User: The target is an archaeal dihydroneopterin aldolase: MAGNKITDRDNALFEAGIKLGALYHQFTGSPVNLRTASSLEQAIQESISVQPFVESISVKIDRDLLKSKLNSEFGYTELQGPMLDVKITVKYGSSRVKVAMEFDSELNYPLMKIESLE
The starting design is an 85-residue minibinder: GVDVDAMTKEELIEYIKEILKEAEKLIKELEKRKPGKVKAIRMLKKLLRRLKRKLAELIRTNAPKAVLKALNLQSNVFLDAVKNQ

The two are predicted to dock like this:
Amino acid sequence: MAGNKITDRDNALFEAGIKLGALYHQFTGSPVNLRTASSLEQAIQESISVQPFVESISVKIDRDLLKSKLNSEFGYTELQGPMLDVKITVKYGSSRVKVAMEFDSELNYPLMKIESLE
Amino acid sequence: GVDVDAMTKEELIEYIKEILKEAEKLIKELEKRKPGKVKAIRMLKKLLRRLKRKLAELIRTNAPKAVLKALNLQSNVFLDAVKNQ
């Protein structure tokens, strides 16, 4: 009965997961340096914000890690998972969920965690 | 520089193509001028291939202009890096 019904919460979490996965796939490997990190954060946020059900998104690129990875010859690096701290809020019907993506160095994996449910 | 917000999506696609074409030309010139920069040239060629593949995917999937604006930023950072060689 209730356990077999697909809820708005189920769909909200599914959409949040797909969007975070797409963000990771689309933007890792991007050329970035300290001058462009803020613009890249904004560009990523804008590209995700136009998708359905996205209420808000926050993308932060770790400047210390970025600086440590800069290619000394070129002055840029490729955006890597460990640099990314992403939070997304999805509203689907009556449900609102907040999900975070933060790279887990022990798993070597972009771990996605549910932060809140309504 | 260039006002990408004033461009249509199709104009932006062509603009990114021109950026990548210029970067490719400069990489070839760099390879002739400084052939001892093997690691640097290999890295630049790898990034160029990745950016071209990303553009092709965005075209094929009819991606919204906002996504193309992000790729434009990435492409300009790359072009600047090549130019400073």
Where do they meet?

Expert: Binder helix 2 runs along target G29, F74, Y76 and E78, while helix 3 covers target F27, P31 and the helix from T36 to V50. All structures and binding effects here are computed, with no experimental test behind them.

User: What does A66L do in the first round?

Expert: It is predicted to be deleterious. Binder A66, in helix 3, sits against target E46 and V50. The leucine variant cannot be placed reliably, so crowding is only a guess.

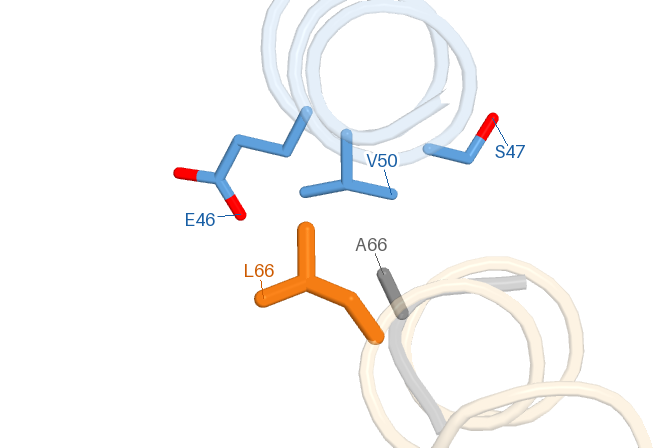
A66L near target E46 and V50, with the old side chain gray, the new one orange and target residues blue. Here and below, any dashes link polar atoms that lie close in one sampled model; the description keeps to bonds found in a majority of the models.

User: And K54Y?

Expert: The predicted effect is neutral. In helix 2, lysine hydrogen-bonds to the backbone of target Q26 and T28. Tyrosine bonds to and leans on Q26, apparently an even trade. The start remains the working design.

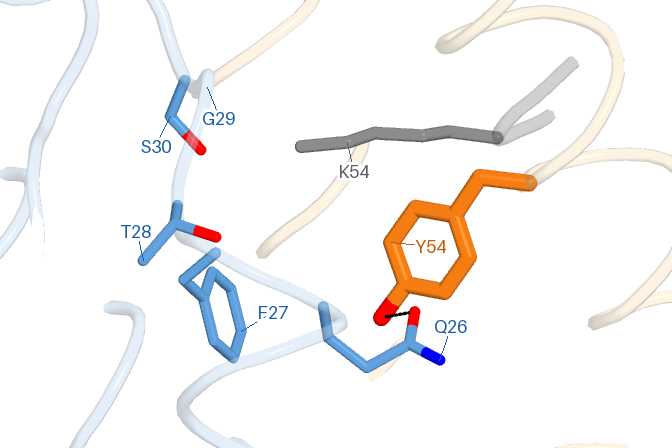
K54Y beside target Q26 and T28.

User: What about L47M?

Expert: Computed binding goes up sharply. Leucine, in helix 2, touches target Y76 and E78, whereas methionine reaches P31 and E78. Its flexible, unbranched chain may fit this surface better. L47M enters the working design.

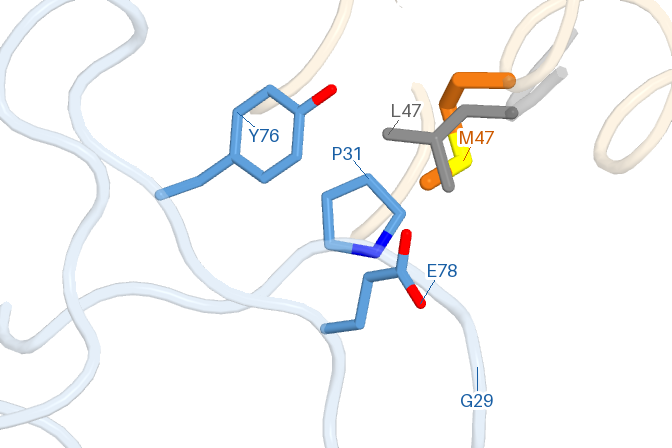
L47M among target P31, Y76 and E78.

User: How does A40K+K69R+F78I fare?

Expert: Computed binding goes down. Lysine adds contact with target E73, arginine keeps the salt bridge to target E46, and isoleucine adds target P31. However, hydrogen bonds elsewhere to the target backbone at F27 and T28 disappear. No single substitution can be blamed.

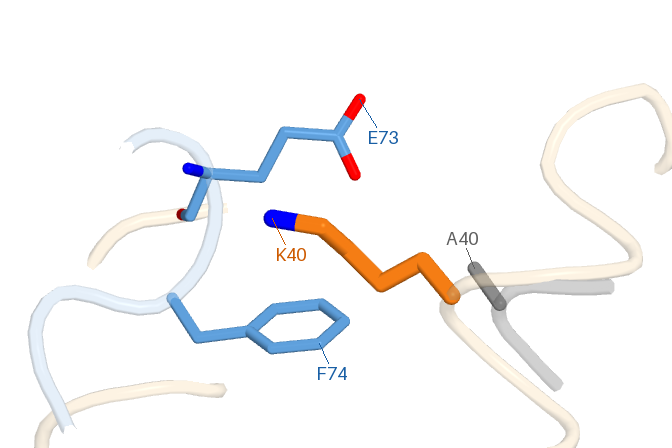
A40K beside target E73 and F74.

User: And L44H+V67D?

Expert: The pair is predicted to be beneficial. Histidine keeps leucine's contact with target F74 and adds packing and a hydrogen bond to Y76. Aspartate exchanges valine's contacts with target Q26 and F27 for hydrogen bonds to Q26 and S47. Satisfying these polar groups plausibly helps, though the contributions are inseparable. Both carry forward.

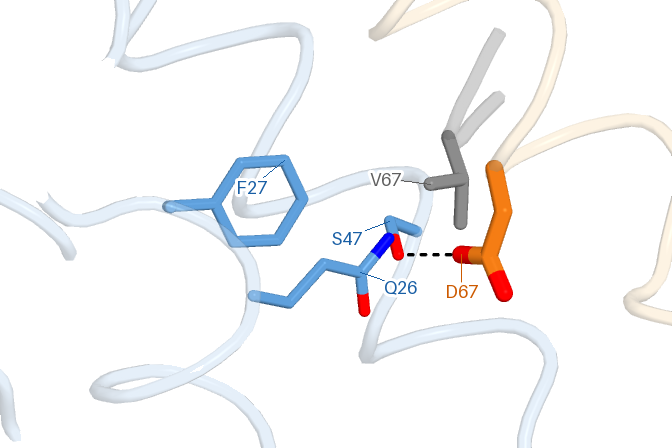
V67D near target Q26, F27 and S47.

User: What happens with M47L+A81L?

Expert: The predicted effect is negative. Binder M47 now touches target Y76 too, which leucine there does not, while position 81 meets that ring either way. The earlier preference for methionine suggests the reversal contributes.

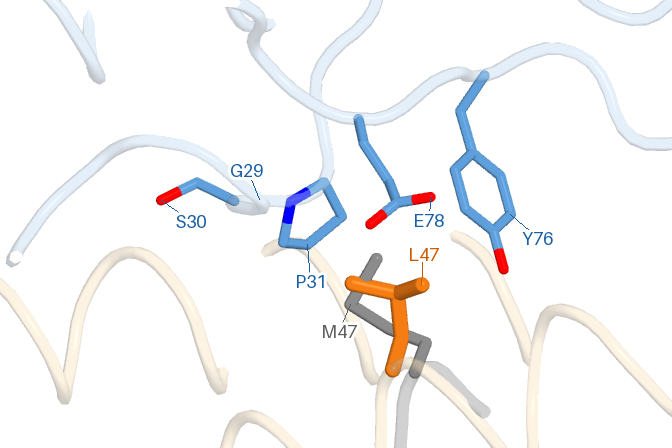
M47L among target P31, Y76 and E78.

User: What about K39T+Q74I+F78L?

Expert: Computed binding goes up. Isoleucine gives up glutamine's hydrogen bond to target S30 but still covers S30 and P31. Leucine stays on target Y76, and binder position 39 remains peripheral. Binder L51 and V77 gain contacts with target P31 and Y76, respectively, suggesting better nonpolar packing overall. All three join the working design.

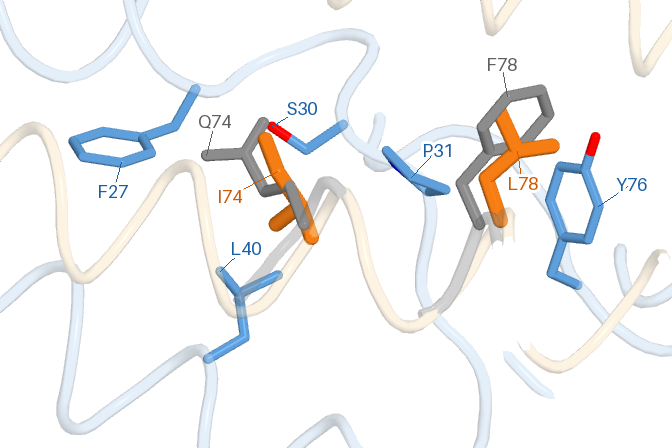
Q74I+F78L near target S30, P31 and Y76.

User: And M43Y?

Expert: It is predicted to be neutral. Either side chain in this helix 2 position rests against target F74 and Y76, so the ring seems to add little.

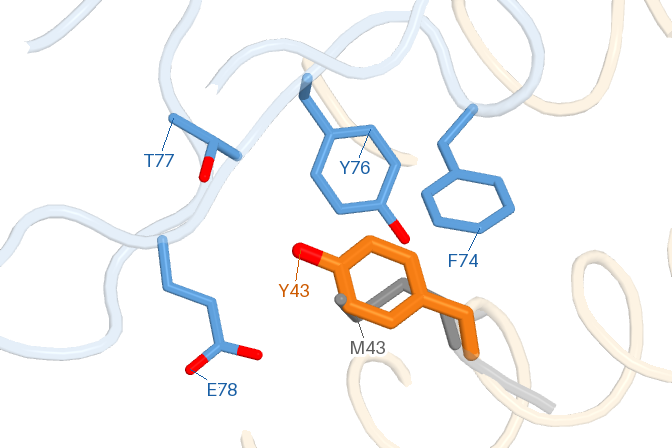
M43Y beside target F74 and Y76.

User: How about K54Y+L73W?

Expert: Computed binding goes down steeply. Tyrosine again engages target Q26, while tryptophan keeps target S39 but loses leucine's contact with L40. Packing elsewhere on target P31 and Y76 also thins. Since K54Y alone is neutral in the starting design, the bulky tryptophan is the likelier cause.

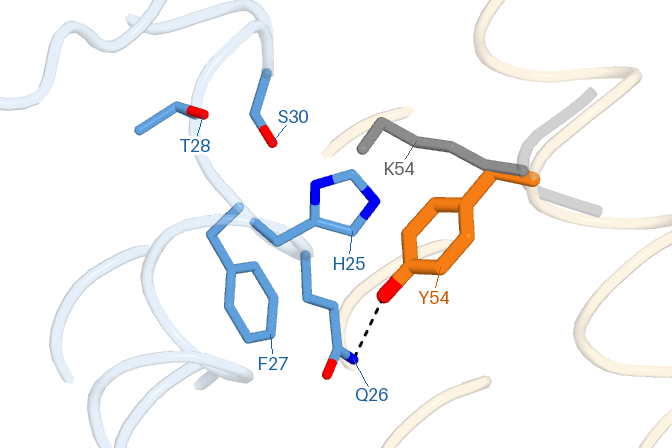
K54Y near target Q26 and F27.

User: What does M43L+M47W+I74L do?

Expert: The predicted effect is strongly negative. Binder position 43 loses target Y76, position 47 trades target P31 for G29, and position 74 adds target L40. Tryptophan may be too large for methionine's niche, but this round does not isolate it.

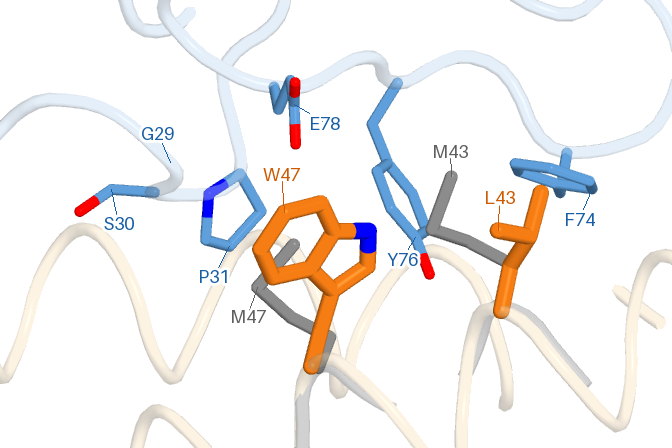
M47W+M43L near target G29, P31, F74 and Y76.

User: And R50Y+I74L?

Expert: Computed binding holds about level. Arginine's salt bridge to target E78 and hydrogen bond to the G29 backbone give way to a tyrosine bond to the T28 backbone. Leucine again adds target L40. Its tolerance here points toward binder positions 43 and 47 for the previous drop.

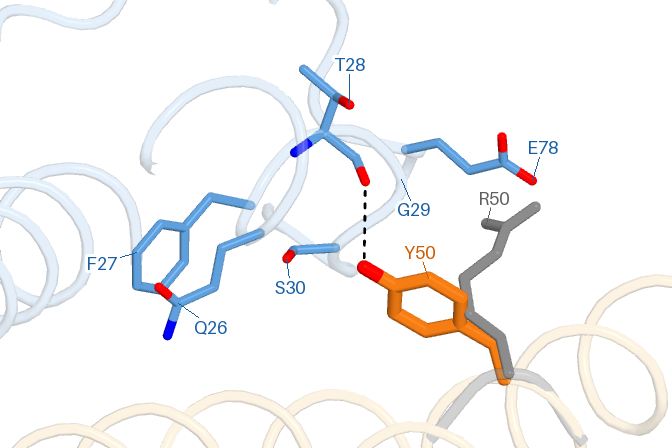
R50Y near target T28, G29 and E78.

User: What about M47R?

Expert: It is predicted to be deleterious. Arginine retains methionine's partners and adds a salt bridge to target E78 and a hydrogen bond to the G29 backbone. But binder K46 loses its E78 bridge and binder R50 its G29 bond, so arginine may merely displace its neighbors while putting charge on a largely nonpolar patch.

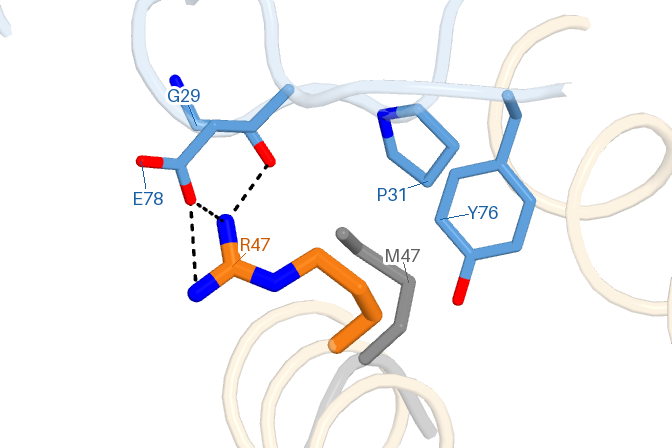
M47R among target G29, P31, Y76 and E78.

User: How does L58K+K69R+L78K fare?

Expert: Computed binding goes far down. Binder position 58 still only grazes target Q26, and position 69 keeps its salt bridge. Lysine at 78 hydrogen-bonds to target Y76, while binder M43 and H44 lose that ring. A charge replacing leucine may disrupt this cluster, though it is not tested alone.

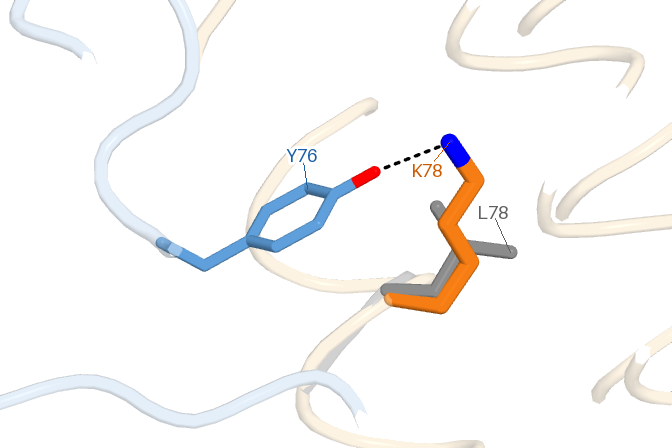
L78K beside target Y76.

User: And M47R+L73P?

Expert: This pair is predicted to be strongly deleterious. Arginine again bridges to target E78, and proline largely loses leucine's hold on target S39 and L40. The drop exceeds that of M47R alone, consistent with proline removing packing and straining helix 3.

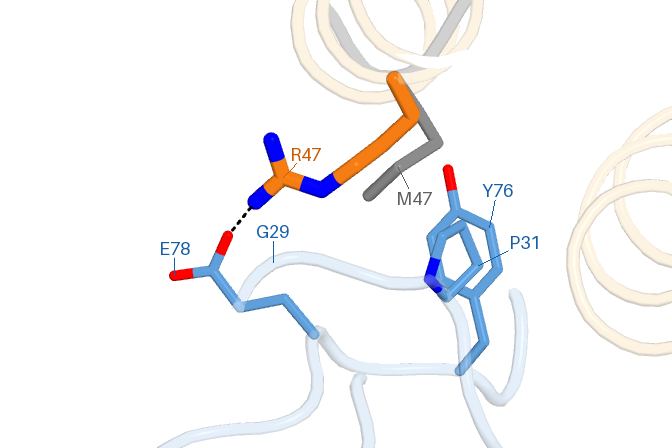
M47R near target P31, Y76 and E78.

User: What happens with E29K+A40L+D67N?

Expert: The predicted effect is neutral. Binder position 29, in helix 1, makes no lasting target contact. Leucine touches target E73 and F74 as alanine does, and asparagine keeps the hydrogen bond to target Q26 but not S47. A negative charge at binder position 67 thus seems dispensable.

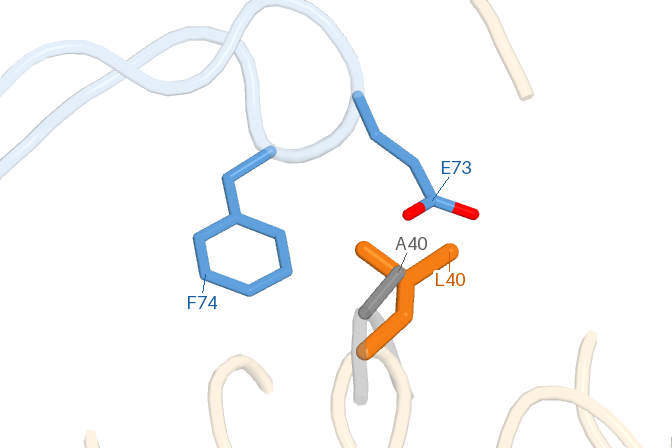
A40L beside target E73 and F74.

User: And H44G+A66Y?

Expert: Computed binding goes down markedly. Glycine, a poor helix former, loses histidine's hydrogen bond to target Y76 and most contact with F74 and Y76. Tyrosine meets target E46 and V50 as alanine does, but in a spot where leucine is also unfavorable. Either could contribute.

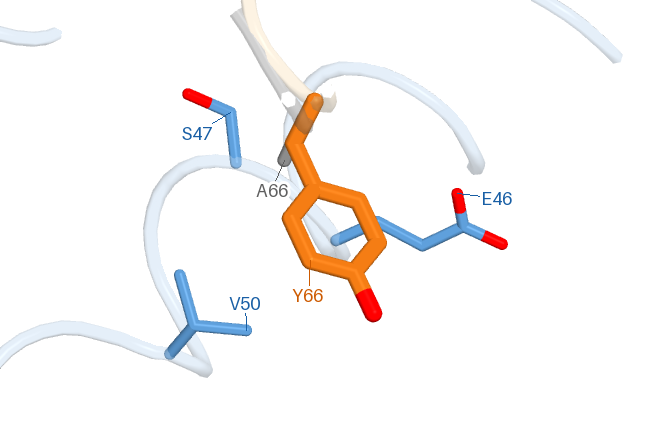
A66Y near target E46, S47 and V50.

User: How about K54Y+I74N?

Expert: It is predicted to be neutral. Tyrosine replaces lysine's backbone bond with its own bond and packing at target Q26. Asparagine keeps isoleucine's contact with target P31 and hydrogen-bonds to S30, perhaps offsetting the lost nonpolar surface.

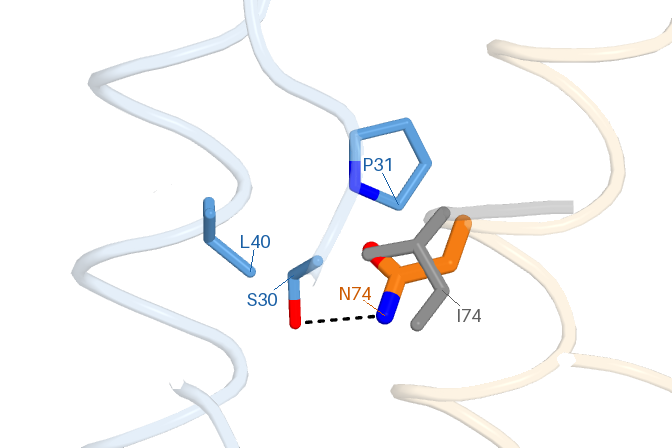
I74N near target S30, P31 and L40.

User: What does D67M+D80W+Q85Y do?

Expert: The predicted effect is negative. Methionine lies against target F27 and S47 but forfeits aspartate's hydrogen bonds. Tryptophan builds a faint contact with target R35 into a fuller one, and tyrosine adds a bond to target E73. The lost polar pairing may outweigh these gains, but the cause is unresolved.

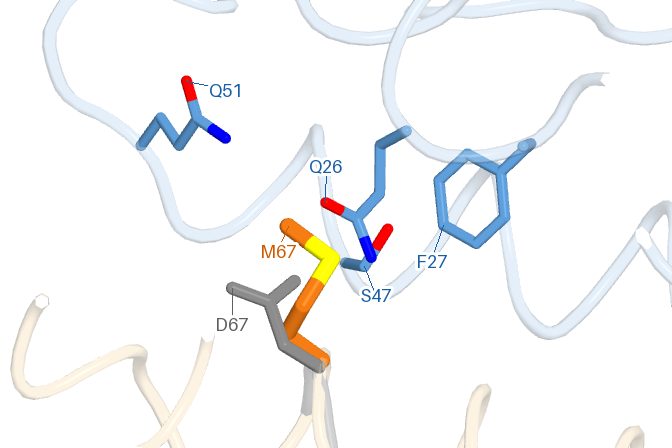
D67M near target Q26, F27 and S47.

User: And R50M?

Expert: Computed binding is essentially unchanged. Methionine only brushes target G29, S30 and P31, abandoning arginine's bonds to G29 and E78. Those bonds apparently contribute little net benefit.

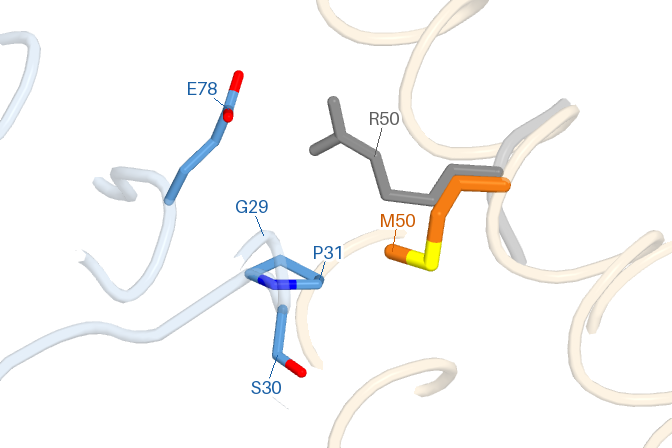
R50M near target G29, S30, P31 and E78.

User: Which design comes out best overall?

Expert: The working design with K39T+L44H+L47M+V67D+Q74I+F78L has a confidently modelled interface and far better predicted binding than the start. Its sequence is: GVDVDAMTKEELIEYIKEILKEAEKLIKELEKRKPGKVTAIRMHKKMLRRLKRKLAELIRTNAPKADLKALNLISNVLLDAVKNQ

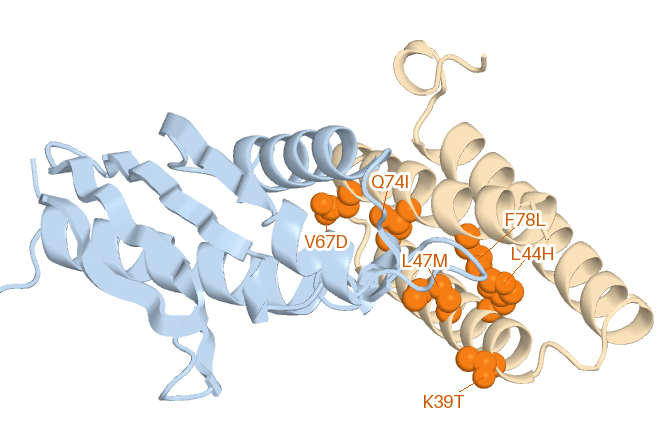
The final complex, with the target pale blue, the binder pale orange and side chains that differ from the start as orange spheres.

User: What does this target want from a binder?

Expert: The predictions favor moderately sized, mostly nonpolar side chains over target P31, F74 and Y76. The clearest case is binder M47, preferred to leucine and arginine. Around it, the favored combinations place H44 and L78 against target Y76, I74 over target P31, and L73 against target S39 and L40. Further along, they favor a small residue at binder position 66 and a hydrogen-bonding one, aspartate or asparagine, at 67 facing target Q26.

Binder positions 43, 50, 54 and 74 tolerate some variety. The predictions disfavor bulk at 66 and arginine at 47 and, on evidence from combined substitutions only, tryptophan at 47 or 73, proline at 73, glycine at 44 and lysine at 78. A new salt bridge or hydrogen bond is no guarantee of better computed binding, especially when neighboring residues lose theirs.